# Mutational analysis of a nanobody designed against a bromodomain-containing protein

The target is a chordate bromodomain-containing protein.

Target sequence: EQTPLQEALNQLIRQLQRKDPSAFFSFPVTDLVAPGYSSIIKRPMDFSTMKDKVKKECYKSLDELMVDFKIMCENAMIYNKPDTIYHKAARKLLHSGMKILSQVCIE

Starting nanobody (VHH), numbered sequentially along the chain: QVQLQESGGGLVQAGGSLRLSCTTSGFISDNDVLSWFRQAPGEEREFVGEIFVGYGTTRYADSVKGRFTISRDNAKNTFYLQMNSLKTEDTAVYYCARNPSPGYGGYSSEEDIPWGQGTQVTVSS

Computed backbone of the complex, before any changes:
């Protein structure tokens, strides 16, 4: 039993997450698996957190989700060096995801 | 050359259980993540769960949480996916993959990840 905005946001997250086929961004990054992460990244974000925020009605618009999506990708590019798999994946995901978001905004 | 071999698939009735194995042909670093994925016909590959090798922390997709458990054979390069309370929706080819943890080196791109043939799980009603 969801609002129209929640339905739209969940659909958008599904489309974005299909651009992350290795599931690198599905869950929060912790200091256990990424040394020093919390000291470097001040606003951690991932798809599971975005889904939880939709469930809790924390987003008032698609633009607010877009901000969190960009933060998620940018965090990975900050923490991971450019020649690494996670940095490259984040850059590709950001590019693909912004295309999807621009199409939704036009409609 | 590092290879991953999935095994243990088969036919099982709904509500049943099955244990899959992922055997690696090389050293598993404490910095590695071992992940399970599945793919049903006509669908994209879907994340199932993962284990962080060094600490043993596990995470699961919502669709399998509470039913599936990932573990490791301490003496060997084998990881397990224990699947309980199986549903027809769990029918798929199951794959394992080895990735570095965030912030570590490894494969230079996602296309370098070596996917195996997988193991078929069929859940009948």
């Amino acid at each position: 039993e969801q609002t129209p905005l929640q339905e739209a946001l969940n659909q958008l997250i599904r489309q974005l997450q299909r651009k992350d086929p290795s599931a690198f961004f599905s869950f929060p990054v912790t200091d256990l698996v990424a040394p020093g992460y919390s000291s470097i990244i001040k606003r951690p974000m991932d798809f599971s957190t975005m889904k939880d925020k939709v469930k809790k009605e924390c987003y008032k618009s698609l633009d607010e989700l877009m901000v969190d999506f960009k933060i998620m990708c940018e965090n990975a590019m900050i923490y991971n060096k450019p020649d690494t798999i996670y940095h490259k994946a984040a850059r590709k995901l950001l590019h693909s995801g912004m295309k999807i978001l621009s199409q939704v905004c036009i409609e | 050359q590092v290879q991953l071999q999935e095994s243990g698939g088969g036919l099982v009735q709904a509500g049943g259980s099955l244990r899959l194995s992922c055997t690696t042909s090389g050293f598993i670093s404490d910095n590695d993540v071992l992940s399970w994925f599945r793919q049903a016909p006509g669908e994209e590959r879907e994340f199932v769960g993962e284990i962080f090798v060094g600490y043993g922390t596990t995470r699961y997709a919502d669709s399998v949480k509470g039913r599936f458990t990932i573990s490791r054979d301490n003496a060997k390069n084998t990881f397990y996916l224990q699947m309980n309370s199986l549903k027809t929706e769990d029918t798929a080819v199951y794959y394992c993959a080895r990735n570095p943890s965030p912030g570590y080196g490894g494969y230079s791109s996602e296309e370098d990840i070596p996917w195996g043939q997988g193991t078929q799980v069929t859940v009948s009603s």

All structures and mutational effects described here are computational predictions, not measurements.

## 1. S108G and I113T

Both mutations lie in the nanobody's CDR3, where the S108 backbone hydrogen-bonds to target K88 and I113 rests against target I85. The modelled interface deteriorates sharply, and the starting design remains the incumbent. The variant cannot be placed reliably on the target. Added loop flexibility or lost hydrophobic surface could be responsible.

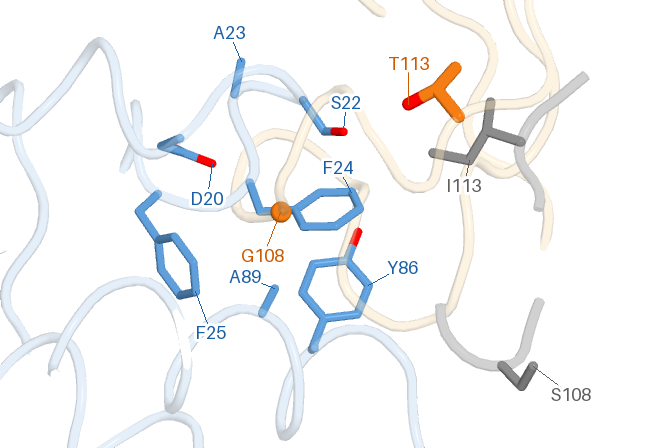
S108G and I113T overlaid on the earlier pose near target S22, F24 and Y86, with old side chains gray, new ones orange and target residues blue. Each close-up shows one of several predicted models, with close polar atoms joined by dashes; some don't hold up in repeat predictions, and the text doesn't count them.

## 2. E111D and I113L

These conservative CDR3 mutations replace E111, which has no persistent target contact, and I113, which touches target I85. Predicted affinity is much lower. No dependable binding mode emerges, so contacts cannot explain the loss, although I113 is also changed in variant 1 and its shape may matter.

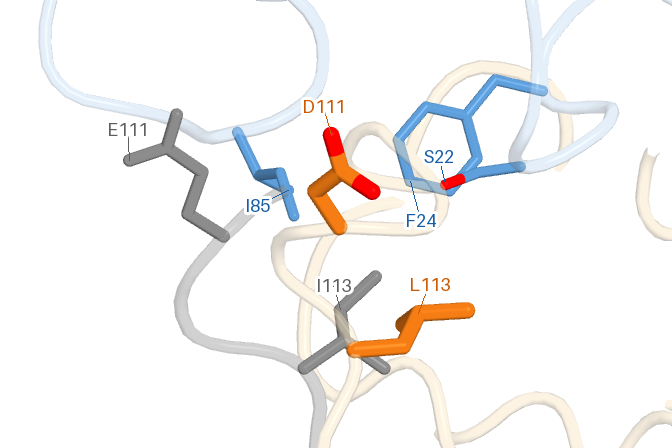
E111D and I113L overlaid on the earlier pose, with target S22, F24 and I85.

## 3. P100K and P102R

Two CDR3 prolines become basic residues. The P100 backbone hydrogen-bonds to target Y86, while P102 lies against target V29 and Y86. The pair is predicted to be damaging. The nanobody's placement becomes uncertain, perhaps because the prolines hold the loop in shape or because charge suits this largely nonpolar surface poorly.

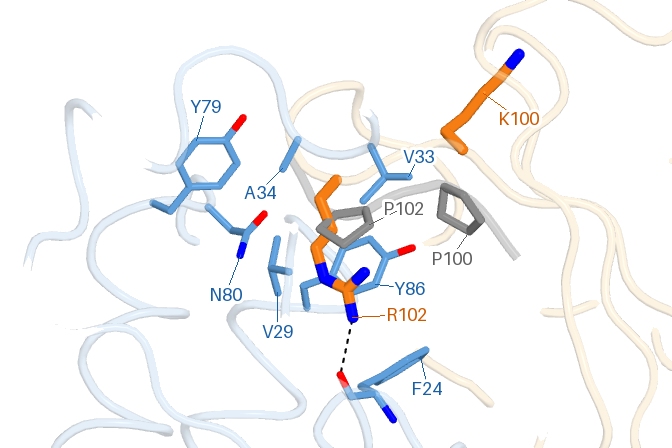
P100K and P102R with target V29, V33, N80 and Y86.

## 4. S101A

S101, between those prolines, only grazes target V33 and Y86. With alanine the modelled interface improves, and this variant becomes the incumbent. A101 makes the same marginal contacts, which leaves the gain unexplained. Removing a hydroxyl may lower the cost of excluding water beside these target side chains.

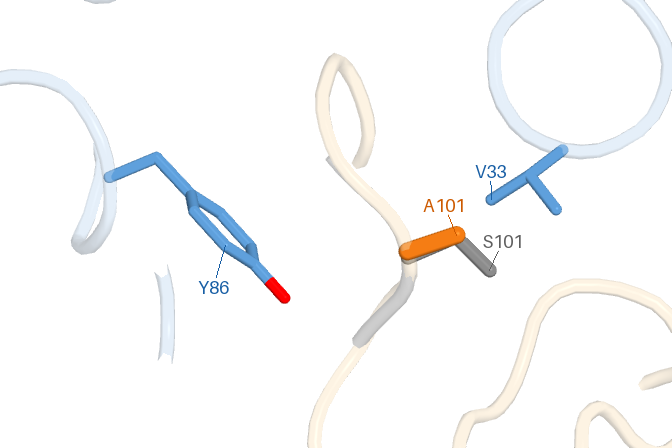
S101A with target V33 and Y86.

## 5. N99K and Y107W

In CDR3, N99 contacts target F24, whereas Y107 has no stable partner on the target. Predicted affinity is higher, and both mutations are carried forward.

K99 retains the F24 contact and hydrogen-bonds to the backbone of target S22 and A23, while W107 only brushes target D83 and K88. Elsewhere, binder T57 gains a hydrogen bond to the target L32 backbone and contact with target V33, P100 meets target I85, and Y104 leaves target P35. Lysine's ability to reach backbone carbonyls is a plausible source of the gain, but neither mutation is tested alone.

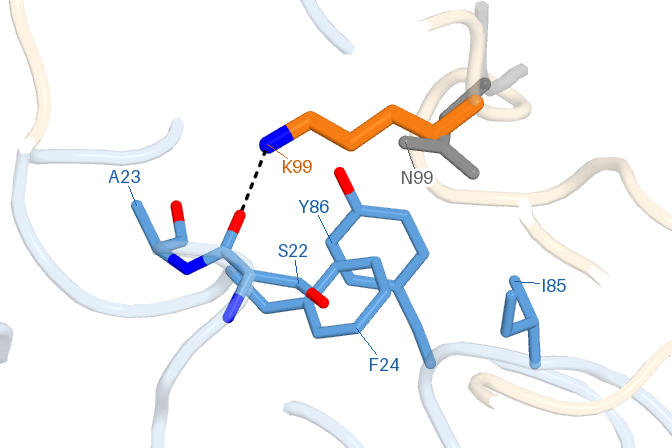
N99K with target S22, A23 and F24.

## 6. G106D and E110Q

CDR3 residue G106 lightly touches target D83, T84 and I85. E110 sits against target P21, S22 and F24 and hydrogen-bonds to the S22 side chain and backbone, close to the like charge of target D20. Together the mutations are expected to reduce affinity greatly.

D106 skims target D83, and Q110 has only faint contact with target I85 and K88. Any relief of charge repulsion seems outweighed by the lost hydrogen bonds, though replacing glycine could also strain the loop.

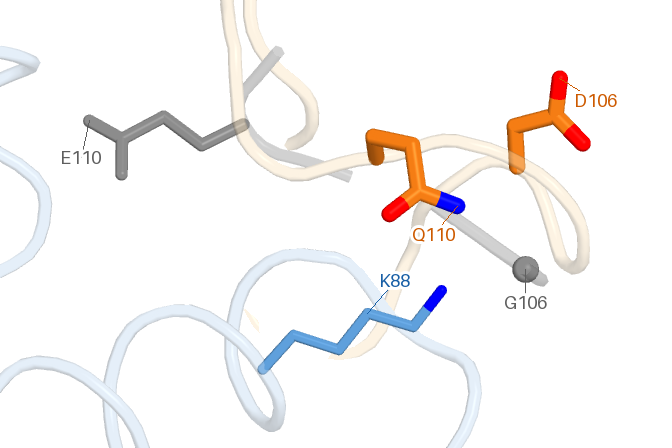
G106D and E110Q near target K88, with the old binder overlaid on the new pose.

## 7. A101Y and P102M

Larger side chains replace A101, in marginal contact with target V33 and Y86, and P102, which in the incumbent meets target A34 and Y86. The modelled interface deteriorates markedly.

Y101 contacts target V33, and M102 touches target V29 and Y86 while forming a backbone-to-backbone hydrogen bond with V33. However, E110 loses its bond to the target S22 backbone, and T57 disengages. Extra bulk or loss of proline rigidity may disturb the wider loop despite the local gains.

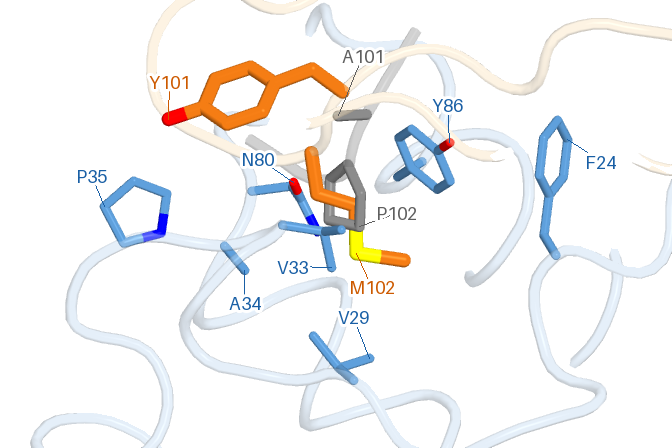
A101Y and P102M with target V29, V33, A34 and Y86.

## 8. E110L

This single mutation removes the carboxylate that hydrogen-bonds to target S22, beside target P21 and F24. It is predicted to be severely damaging. L110 touches target F24 and A89 but no longer engages S22, suggesting that hydrophobic contact cannot replace the polar anchor.

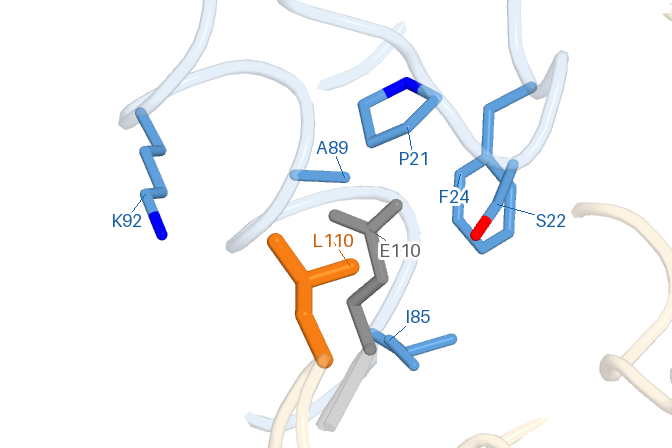
E110L with target P21, S22, F24 and A89.

## 9. F52V

F52 in CDR2 leans on target V33. Valine is predicted to be tolerated, with essentially no change, and the incumbent keeps phenylalanine. V52 still reaches target V33, so a smaller nonpolar group can apparently suffice. T57 loses its contacts with target L32 and V33, implying that these contribute little.

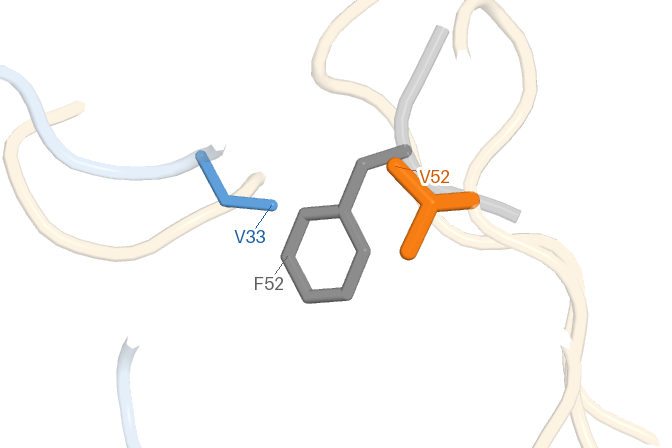
F52V with target V33.

## 10. P100Y and E110Y

Tyrosines replace P100, which adjoins target I85, and E110, the hydrogen-bonding partner of target S22. Predicted affinity is far lower. The complex is too uncertain for contacts to be assigned, but the result is consistent with the earlier cost of replacing E110, possibly compounded by a looser loop.

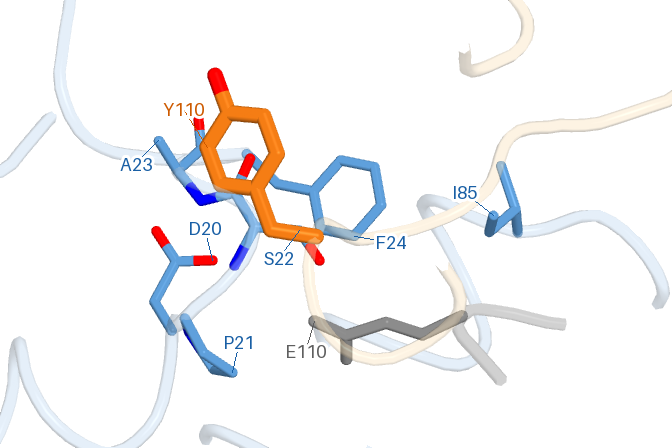
E110Y overlaid on the earlier pose, with target D20, S22 and F24.

## 11. A101F and P102R

A101 lies at the fringe of target V33 and Y86, and P102 nestles against target A34 and Y86. Phenylalanine and arginine at these positions are expected to reduce affinity substantially. No well-defined complex is obtained. Variants 3 and 7 make related changes, and together they suggest that this stretch needs compact residues.

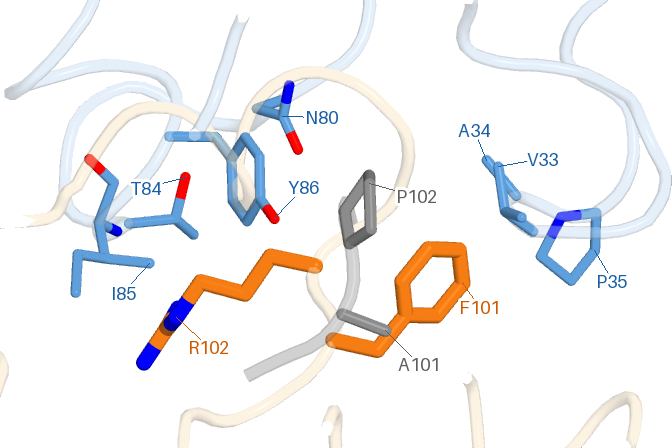
A101F and P102R overlaid on the earlier pose, with target V33, A34 and Y86.

## 12. G103K

G103 in CDR3 hydrogen-bonds through its backbone to target N80. With lysine, the modelled interface deteriorates greatly. The bond survives, but the nanobody shifts: P102 and Y104 meet target Y79, Y104 also reaches target I40, and framework E44 loses its packing and salt bridge with target R18. The original orientation probably leaves little room for a side chain here.

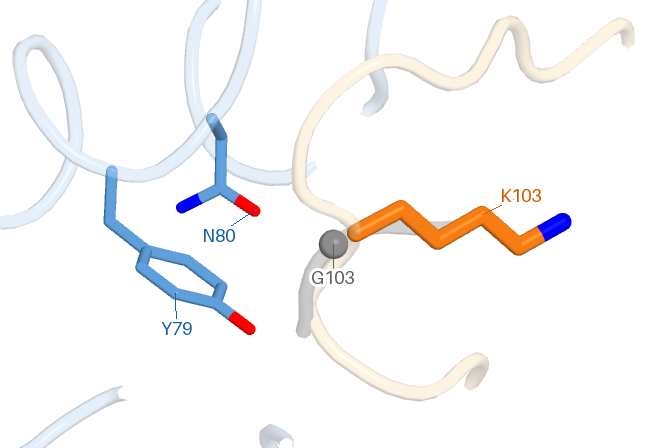
G103K with target Y79 and N80.

## 13. T57I and I113Q

T57 in CDR2 hydrogen-bonds to the target L32 backbone and touches target V33, while I113 contacts target F24 and I85. The combination is predicted to be highly damaging.

I57 rests on target L32, but Q113 makes no lasting target contact. The hydrogen bonds from S108 to target K88 and from E110 to target S22 also disappear. Because the T57 contacts seem dispensable in variant 9, lost hydrophobic support at position 113 is the likelier cause, although it is not isolated.

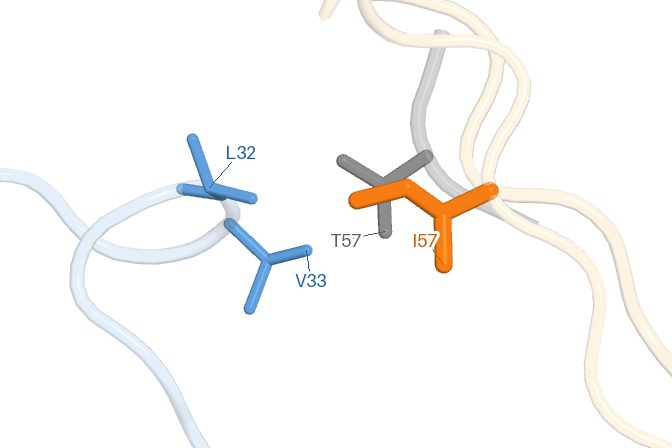
T57I with target L32 and V33.

## 14. G103A and S108R

G103 and S108 form backbone hydrogen bonds to target N80 and K88, respectively. Predicted affinity is lower for the double mutant. R108 preserves its bond, whereas A103 contacts target Y79 instead of N80, and E44 loses its salt bridge to target R18. Even a methyl group may crowd position 103, though arginine near target K88 could also be repelled.

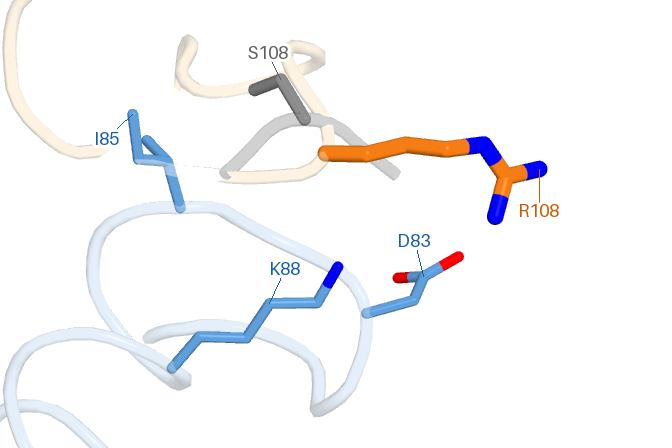
S108R with target D83, I85 and K88.

## 15. Y55V and A101T

Y55 in CDR2 lies against target L32, and A101 in CDR3 makes glancing contact with target V33 and Y86. The two mutations are predicted to be advantageous and pass into the incumbent.

V55 and T101 keep the contacts of their predecessors, P102 gains target V29, and T57 releases target L32 and V33. These changes offer no clear explanation. Compact β-branched residues may steady the loops, but their separate contributions are unknown.

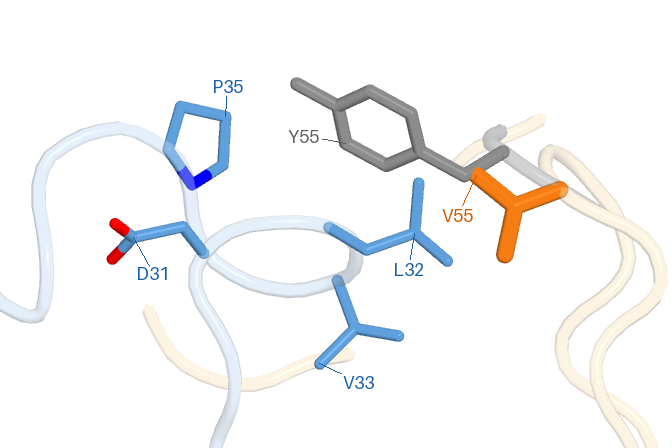
Y55V with target D31, L32, V33 and P35.

## 16. P100R

P100 now both touches target I85 and forms a backbone hydrogen bond to target Y86. Arginine is expected to reduce affinity. R100 loses both interactions and merely brushes Y86, suggesting that the proline ring supplies nonpolar contact while orienting the backbone for bonding.

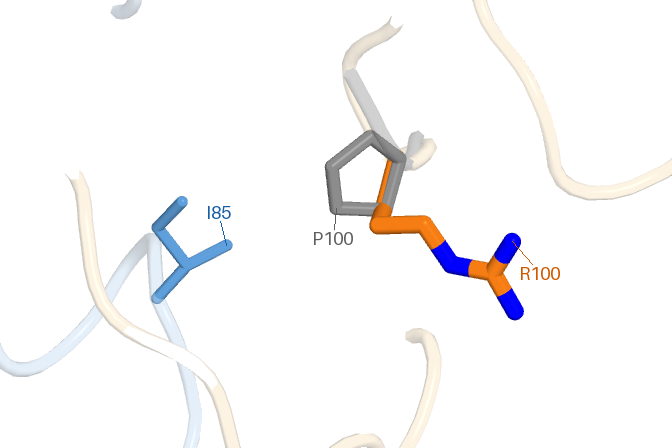
P100R with target I85.

## 17. E110P

In the incumbent, E110 hydrogen-bonds to the side chain and backbone of target S22 and adjoins target F24. The modelled interface deteriorates on substitution with proline. P110 settles against target I85, K88 and A89 instead. As with glutamine and leucine, loss of the S22 anchor is the likely cost.

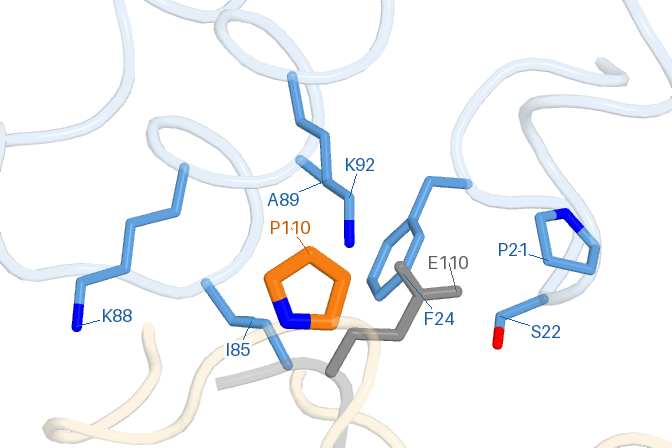
E110P with target S22, F24, I85, K88 and A89.

## 18. F52L and R59L

Within CDR2, F52 contacts target V33, while R59 lies along target F27 and hydrogen-bonds to the target P28 backbone. With both leucines, predicted affinity is lower.

L52 has no consistent target contact, and L59 keeps target F27 but has no side-chain donor for the hydrogen bond. T101 gains packing and a hydrogen bond at target V33, yet F37 leaves target A23, E44 leaves target R18, and K99 loses its bond to target S22. Either mutation might unsettle this side of the interface.

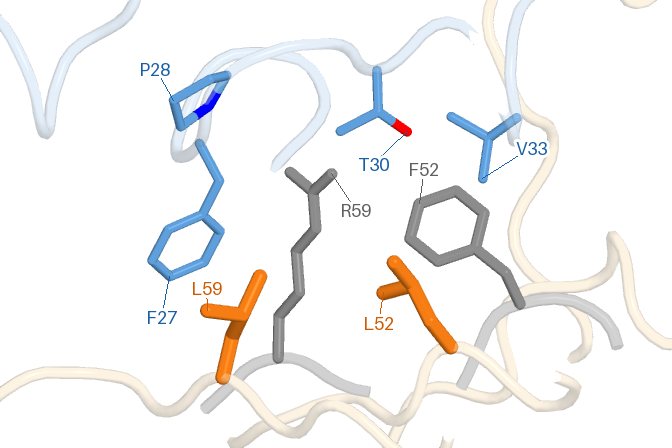
F52L and R59L with target F27, P28, T30 and V33.

## Final design and interface preferences

The best design is variant 15, which carries Y55V, N99K, S101T (by way of alanine) and Y107W. Its interface is modelled with confidence, and its predicted affinity is much higher than that of the starting nanobody.

Final sequence: QVQLQESGGGLVQAGGSLRLSCTTSGFISDNDVLSWFRQAPGEEREFVGEIFVGVGTTRYADSVKGRFTISRDNAKNTFYLQMNSLKTEDTAVYYCARKPTPGYGGWSSEEDIPWGQGTQVTVSS

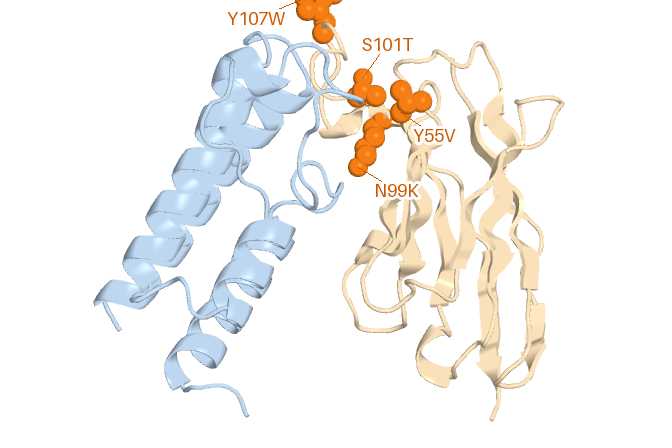
The final complex, with the target pale blue, the binder pale orange and side chains that differ from the start shown as orange spheres.

The predictions favor a CDR3 that combines polar anchors with close nonpolar packing. Glutamate at 110 bonds to target S22, and lysine at 99, adopted together with W107, reaches the backbone of target S22 and A23. Prolines at 100 and 102 and isoleucine at 113 cover target F24, V29, I85 and Y86, although the evidence for 102 and 113 comes only from paired mutations. The backbones of G103 and S108 bond to target N80 and K88, and position 101 suits a small residue such as alanine or threonine.

In CDR2, the favored arrangement has valine at 55 against target L32, phenylalanine or valine at 52 against target V33, and arginine at 59 spanning target F27 and P28. Framework F37, E44 and F47, which are never varied, contact target R18, S22, A23 and F27.

The predictions argue against replacing E110 or either proline, adding a side chain at 103, placing an aromatic residue at 101 alongside a change at 102, or making 113 polar. New local contacts do not appear to compensate for disturbing the existing anchors.